Engineer: A tyrosine in a loop stands out at this otherwise helical site, on a Sel1 repeat family protein from Chryseobacterium. The sequence may be just one domain of it.

The target: MFSCRTDPKNKDRDEFDAALIKKSSDLQLSGEYEALIELNIEYLKKAAKMGYKEGIGLCYLNMAEVNVSAGNYEKALFFSIKQKKI

The starting binder, a nanobody: QVQLVESGGGLVQAGGSLRLSCAASGNLGILATMGWYRQTPGSQRELVATIVVVGGRVAGNTNYVDSVKGRFTISGDNAKNTVYLQMSSLKPEDTAVYYCNLVKRRGVLGPGTDYWGQGTQVTVSS

The two are predicted to dock like this:
């Protein structure tokens, strides 16, 4: 196998990141916080399946920040703690 | 904490090229935005280009100020926590101190913590 500039795992992780960031940004800007949480739960399962620990952390980071934005500080702390364990 | 070290600045003729490097060290967090700003004496720092970083990996999400689109390219080395600014077709008005910036983010649209490098001088002679 010839080594290239991009590790195959990096391509899958880049696609995960780009999709999650774009979709999360759109939902956050439109104020669709429930859909945003559901999206990040979906991506959390995806990241776990891929063994992508940083992707898991990104999902928890997003869910924590959504709850800060919504004033739900107990849930925000919960997700922040989860993210920090990654 | 995060430390940023720029290199690659210098003197170049108009129409020429330079590549700036910014090596990041320390805890970058899960989500960061890295990029370049520039500043001339008496002015505020101006955004030049940014790129998203996830878990120390440089992702493909980039942004540029209009005045550099098509001439400057931001990229990175996924193994080295290093971002680059390839500057081509340089003009005298690109003369500035270029600063590397990292924003350690708390979510896609959340606030962040800024870190700055020491700056590197780029001088474009006519």
């Amino acid at each position: 196998m010839f080594s290239c500039r991009t590790d195959p795992k990096n391509k899958d992780r880049d696609e995960f990141d780009a999709a999650l960031i774009k979709k999360s940004s759109d939902l956050q800007l439109s104020g669709e916080y429930e859909a945003l949480i559901e999206l990040n739960i979906e991506y959390l399962k995806k990241a776990a399946k891929m063994g992508y620990k940083e992707g898991i952390g990104l999902c928890y980071l997003n869910m924590a920040e959504v709850n800060v934005s919504a004033g739900n500080y107990e849930k925000a702390l919960f997700f922040s703690i989860k993210q920090k364990k990654i | 904490q995060v430390q940023l070290v720029e290199s690659g600045g210098g003197l170049v003729q108009a129409g020429g090229s330079l590549r700036l490097s910014c090596a990041a060290s320390g805890n970058l967090g899960i989500l960061a935005t890295m990029g370049w700003y520039r500043q001339t004496p008496g002015s505020q720092r101006e955004l030049v280009a940014t790129i998203v970083v996830v878990g120390g990996r440089v992702a493909g999400n980039t942004n540029y100020v209009d005045s550099v689109k098509g001439r400057f390219t931001i990229s990175g080395d996924n193994a080295k926590n290093t971002v680059y600014l390839q500057m081509s077709s340089l003009k005298p008005e690109d003369t500035a101190v270029y600063y590397c910036n990292l924003v350690k983010r708390r979510g896609v649209l959340g606030p962040g913590t800024d870190y700055w490098g020491q700056g590197t001088q780029v001088t474009v002679s006519s």

Where does the binder sit?

Analyst: All structures and outcomes here are expectations from a structure prediction model, and real binding may differ. Numbering is sequential along each chain, with no antibody scheme. In CDR1, Ile30 and Leu31 share target Leu58. In CDR2, Val54 meets target Asp17, and Arg57 meets target Asn10. In CDR3, Val108 lies against target Ile21, Ser24 and Ser25 and hydrogen bonds through its backbone to target Asn62, with Leu109 alongside.

Engineer: This is the parent sequence until a candidate betters it. What does Gly107Arg/Leu109Thr do in the binder's CDR3?

Analyst: It brings a large predicted loss. Gly107 grazes target Leu61 and Asn62, and Leu109 rests on target Gln28 and Leu29, but the candidate has no reliable placement. This pair alone cannot show which replacement is responsible.

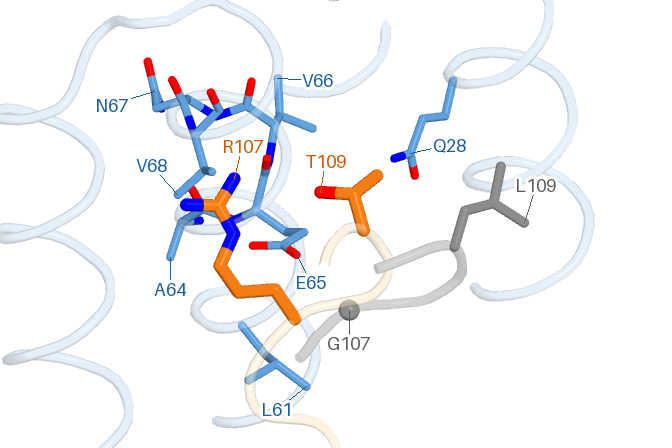
Gly107Arg/Leu109Thr is overlaid on the parent's pose near target Gln28, Leu61 and Glu65, with old side chains gray, new ones orange and target residues blue. Throughout, dashed lines are the polar contacts of just the one model drawn; the description keeps to bonds found in a majority of the models.

Engineer: And Leu109His?

Analyst: The calculation strongly disfavors it. Histidine puts a polar ring where leucine meets target Gln28 and Leu29, but with no dependable pose, the cause is unclear.

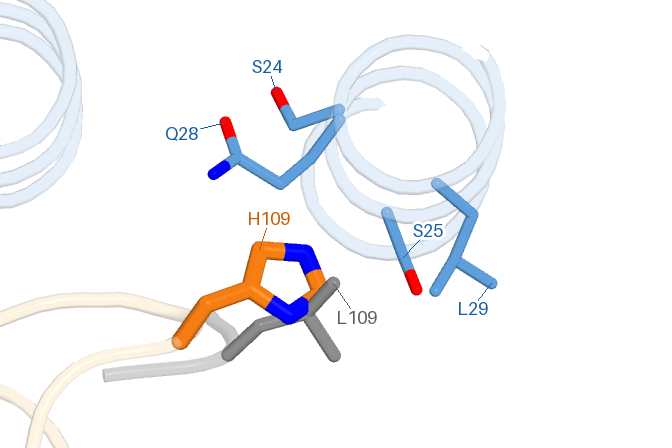
Leu109His is shown with target Ser24, Ser25, Gln28 and Leu29.

Engineer: What about Leu109Thr alone?

Analyst: The prediction is essentially unchanged, and the parent stays. Threonine keeps target Leu29, adds Ser25 and hydrogen bonds to Gln28, while binder Val108 loses its backbone bond to target Asn62. Since threonine is tolerated, Gly107Arg probably causes the earlier pair's loss.

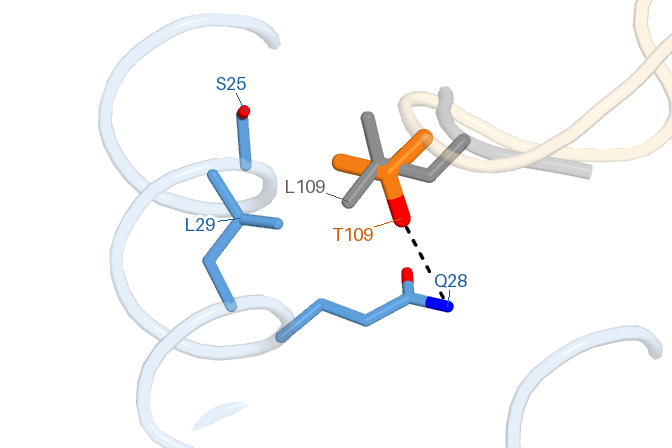
Leu109Thr appears beside target Ser25, Gln28 and Leu29.

Engineer: How does Leu31Tyr fare in CDR1?

Analyst: It gives a predicted gain and becomes the parent sequence. Leucine touches target Leu58 and Leu61, whereas tyrosine spans Leu58 and Ile21. Binder Ile30 takes over target Leu61, and binder Val108 adds packing against target Leu58 and Asn62. The broad ring seems to cover this hydrophobic patch better.

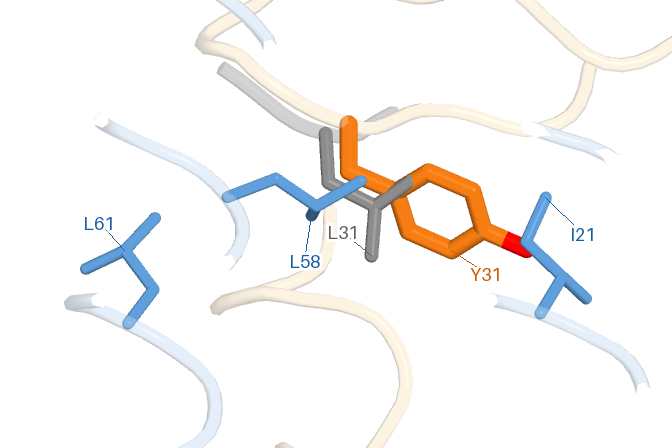
Leu31Tyr is drawn with target Ile21, Leu58 and Leu61.

Engineer: What comes of Val54Ala in CDR2?

Analyst: A large predicted loss. Valine leans on target Asp17, while the alanine version finds no convincing pose. The missing methyl groups may be needed to seat this loop.

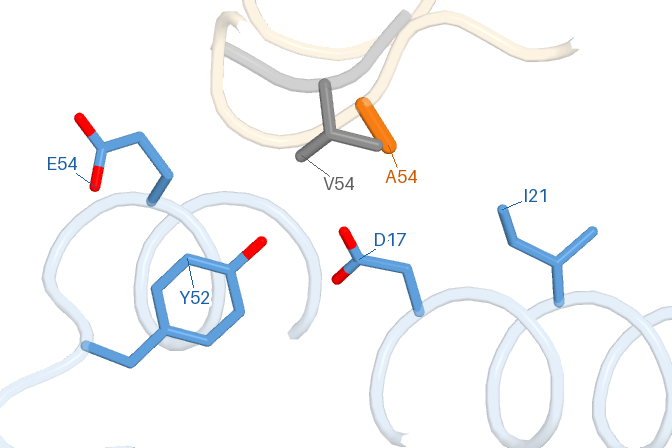
Val54Ala is shown near target Asp17, Ile21, Tyr52 and Glu54.

Engineer: And Gly55Asp, next door?

Analyst: This candidate is heavily disfavored. Glycine only brushes target Glu54, and with aspartate the placement becomes uncertain. The loop may need glycine's small size or backbone freedom, and a negative charge near glutamate could add to the cost.

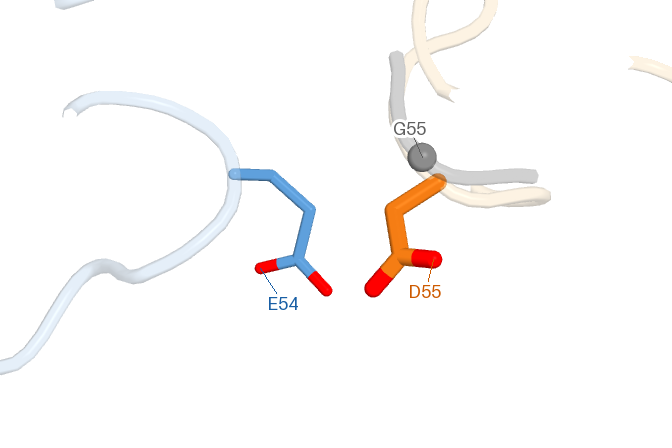
Gly55Asp is overlaid on the parent's pose beside target Glu54.

Engineer: Back in CDR3, what does Val108Leu do?

Analyst: The calculation disfavors it. Leucine keeps target Ile21 and Asn62 but trades Leu58 for Ser24, and its backbone hydrogen bond moves from target Asn62 to Glu65. Binder Leu109 also loses target Leu36 and a backbone bond to Gln28. The longer side chain apparently nudges the loop out of register.

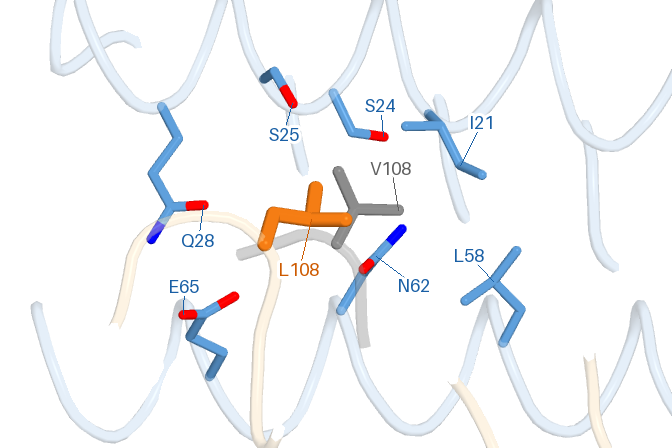
Val108Leu appears among target Ile21, Ser24, Leu58, Asn62 and Glu65.

Engineer: What about Arg57Glu in CDR2?

Analyst: The predicted loss is large. In the current parent, arginine forms salt bridges with target Asp14 and Asp17, hydrogen bonds to the loop tyrosine, Tyr52, and lies along Arg13. Glutamate gives these up and sits near the like charge of target Glu54. This acidic patch appears to need a positive partner.

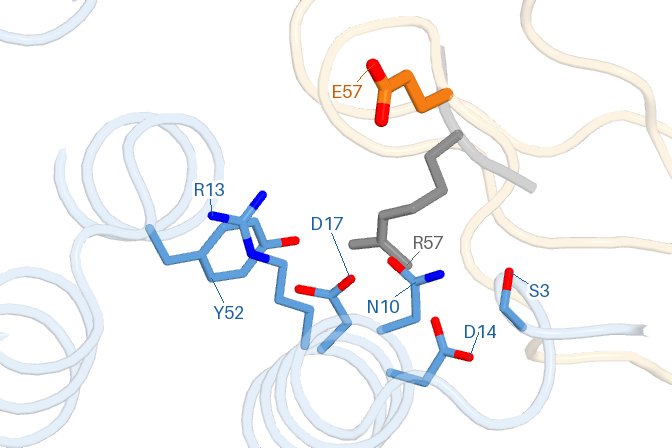
Arg57Glu is drawn with target Arg13, Asp14, Asp17 and Tyr52.

Engineer: How does Val54Ile/Gly55Ser compare?

Analyst: It is a predicted loss. Position 54 moves from target Asp17 to Glu54, which the serine also presses against. New hydrogen bonds from binder Gly60 and Asn61 to target Asp14 do not compensate. Crowding is plausible, but neither replacement can be singled out.

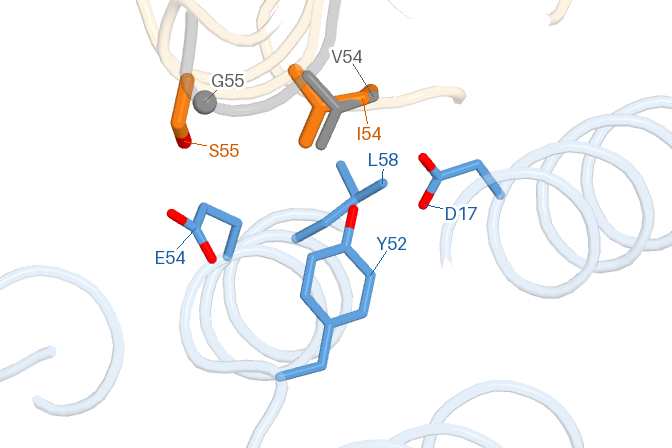
Val54Ile/Gly55Ser is shown with target Asp17, Tyr52, Glu54 and Leu58.

Engineer: And Arg57Met?

Analyst: It is strongly disfavored, with no trustworthy pose. Methionine is long and flexible, but cannot make arginine's salt bridges to target Asp14 and Asp17. That suggests removing the positive charge is costly even without reversing it.

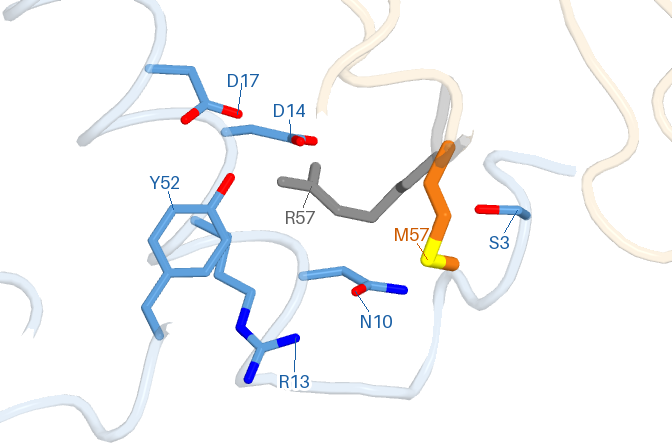
Arg57Met is overlaid on the parent's pose near target Asp14, Asp17 and Tyr52.

Engineer: What happens with Thr113Tyr, further along CDR3?

Analyst: A predicted loss follows. Neither side chain keeps a stable contact with the target, so direct contacts do not explain it. Binder Val108 leaves target Leu58 and binder Leu109 leaves target Asn62, hinting at an indirect effect on loop shape.

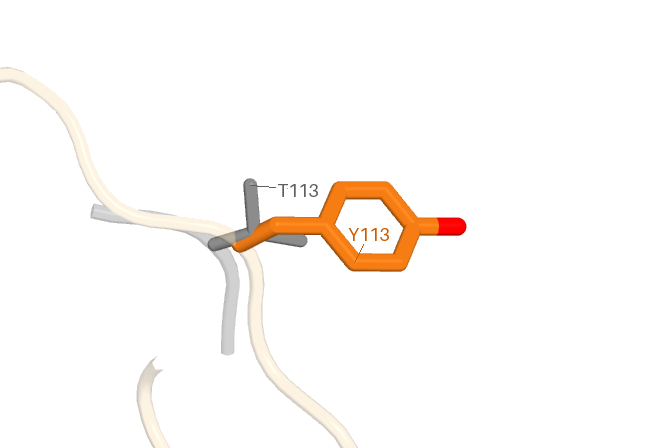
Thr113Tyr is shown with no target residue close enough to draw.

Engineer: What about Tyr31Ile in CDR1?

Analyst: The calculation disfavors it by a wide margin. Isoleucine retains target Leu58 but loses Ile21, and the binder shifts position. Hydrophobicity alone seems insufficient without tyrosine's reach.

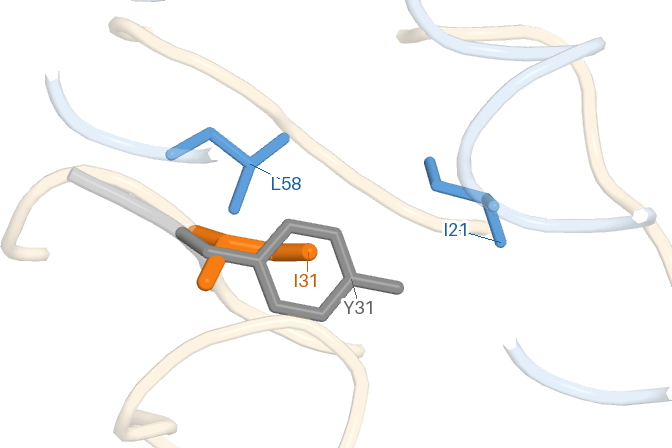
Tyr31Ile appears beside target Ile21 and Leu58.

Engineer: How does Leu109Phe/Thr113Ile fare in CDR3?

Analyst: It is favored and becomes the parent sequence. Phenylalanine keeps target Gln28, Leu36 and Glu65 and adds Tyr33 and Val66, giving up Ser24, Asn62 and the backbone bond to Gln28. Ile113 has no lasting target contact. Binder Val54 now meets target Glu54, and binder Gly60 and Asn61 hydrogen bond to target Asp14. The ring plausibly suits its largely hydrophobic pocket, though neither replacement is tested alone.

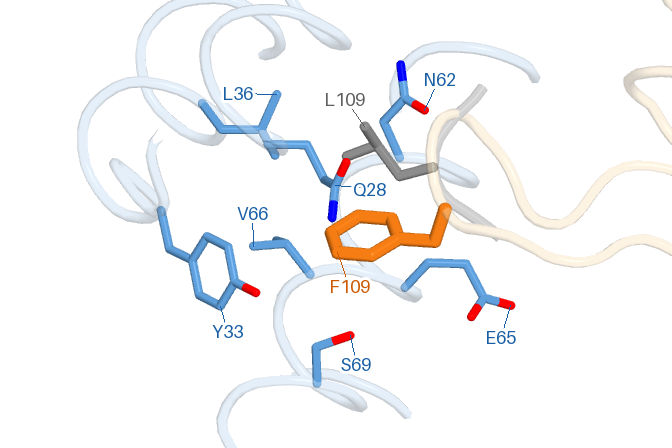
Leu109Phe is drawn among target Gln28, Tyr33, Leu36, Glu65 and Val66.

Engineer: And Gly55Tyr in CDR2?

Analyst: That produces a large predicted loss. Where glycine skims target Glu54, tyrosine lies against it, and the pose moves. Binder Val54 loses that glutamate, and binder Gly60 loses its bond to target Asp14. The ring seems to fit only by displacing the binder.

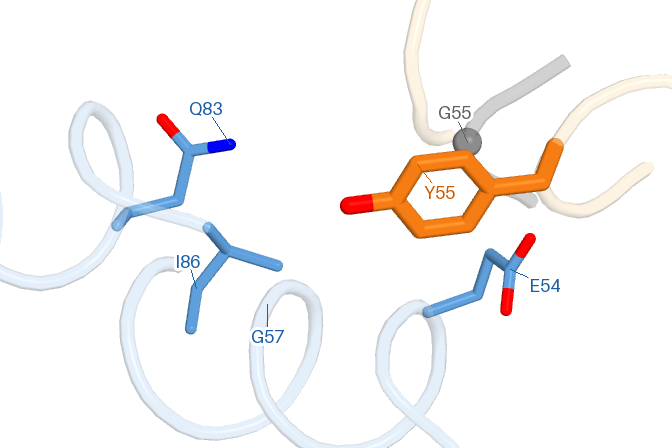
Gly55Tyr is shown with target Glu54, Gly57, Gln83 and Ile86.

Engineer: What does Val54Pro/Val108Ala do across CDR2 and CDR3?

Analyst: It is sharply disfavored. In the parent, Val54 touches target Glu54, and Val108 sits against target Ser24, Ser25, Gln28 and Asn62. The candidate has no credible pose. Proline restricts the backbone and alanine removes packing surface, so either or both could be responsible.

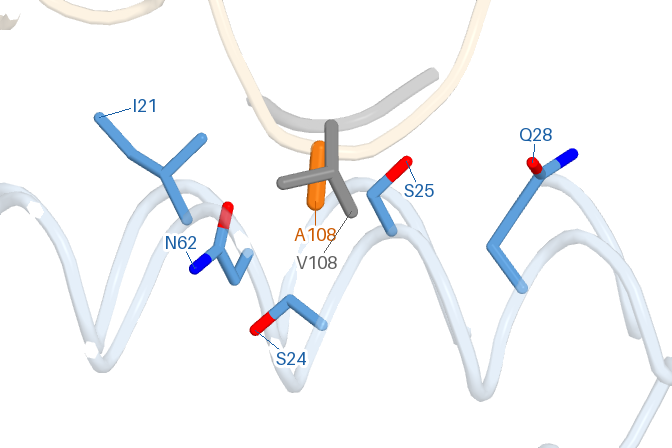
Val108Ala appears near target Ile21, Ser24, Ser25, Gln28 and Asn62.

Engineer: What about Gly110Pro in CDR3?

Analyst: A predicted gain makes this the parent sequence. Glycine has no consistent target contact and proline only grazes target Gln28, while binder Ile30 regains target Leu61. So little new contact hardly explains the result. Proline may steady the loop beside binder Phe109.

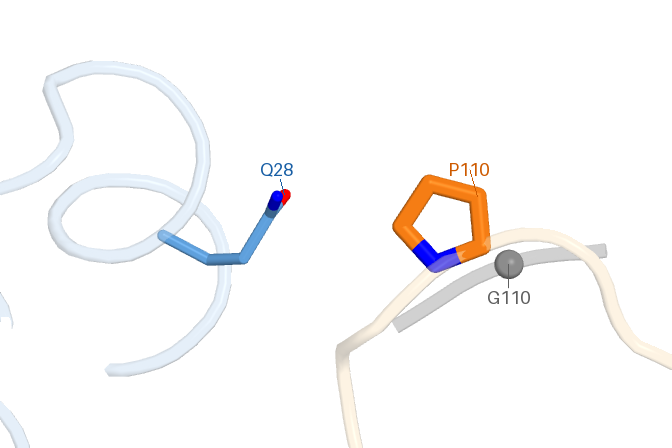
Gly110Pro is drawn beside target Gln28.

Engineer: And Gly55Val in CDR2?

Analyst: The calculation shows a large loss. Valine presses on target Glu54, which glycine scarcely reaches. Binder Val54 moves from target Glu54 and Leu58 to Asp17, and binder Gly60 loses its bond to target Asp14. Even a modest, uncharged side chain seems to disturb this loop.

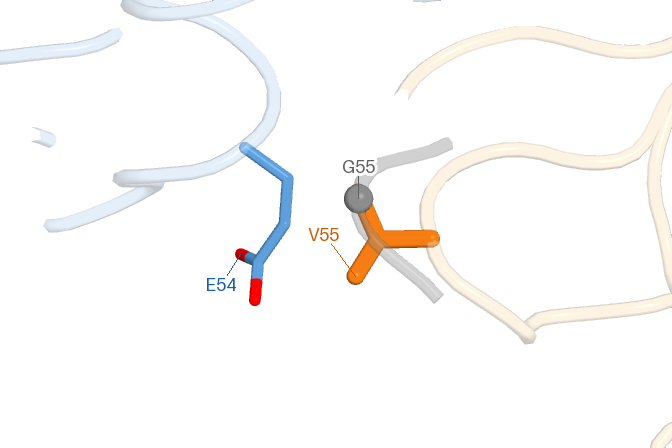
Gly55Val is shown next to target Glu54.

Engineer: How does Arg105Lys/Gly107His fare in CDR3?

Analyst: It is strongly disfavored. Both original residues lightly touch target Leu61, and Gly107 also skirts target Asn62 and Glu65. The candidate cannot be placed with confidence. Limited room at binder position 107 would fit the earlier arginine result, but the lysine may contribute.

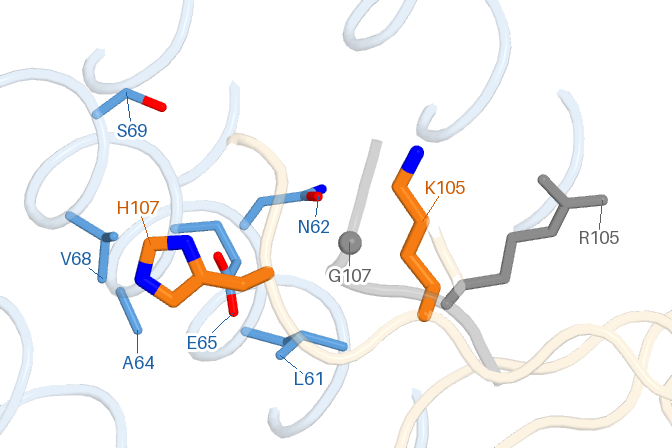
Arg105Lys/Gly107His is overlaid on the parent's pose near target Leu61, Asn62 and Glu65.

Engineer: Which design comes out best overall?

Analyst: The one carrying Leu31Tyr/Leu109Phe/Gly110Pro/Thr113Ile. It shows a large predicted gain over the start, and its interface is modelled with confidence.

Its sequence: QVQLVESGGGLVQAGGSLRLSCAASGNLGIYATMGWYRQTPGSQRELVATIVVVGGRVAGNTNYVDSVKGRFTISGDNAKNTVYLQMSSLKPEDTAVYYCNLVKRRGVFPPGIDYWGQGTQVTVSS

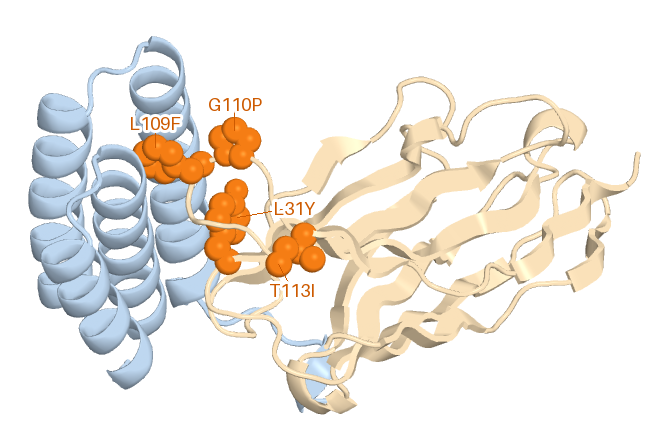
The final complex has the target in pale blue, the binder in pale orange and the side chains that differ from the start as orange spheres.

Engineer: What does this target want from a binder?

Analyst: The predictions favor hydrophobic cover across its helices, together with matching charges. In CDR1, that means Ile30 against target Gly57, Leu58 and Leu61, and the long ring of Tyr31 across target Ile21 and Leu58. In CDR2, they favor compact, branched Val54 and positive Arg57, which engages target Asp14, Asp17 and Tyr52. Binder Gly60 and Asn61 add framework hydrogen bonds to target Asp14.

In CDR3, the favored design has Val108 bonded through its backbone to target Asn62, Phe109 against target Tyr33, Leu36 and Val66, and proline at 110. Binder Arg106 forms a salt bridge with target Glu65, though no candidate tests it, and the role of Ile113 remains unresolved.

On the binder, the predictions argue against a side chain at 55, and probably a bulky one at 107. They also disfavor removing the positive charge at 57, isoleucine at 31, alanine at 54, leucine at 108, histidine at 109 and tyrosine at 113.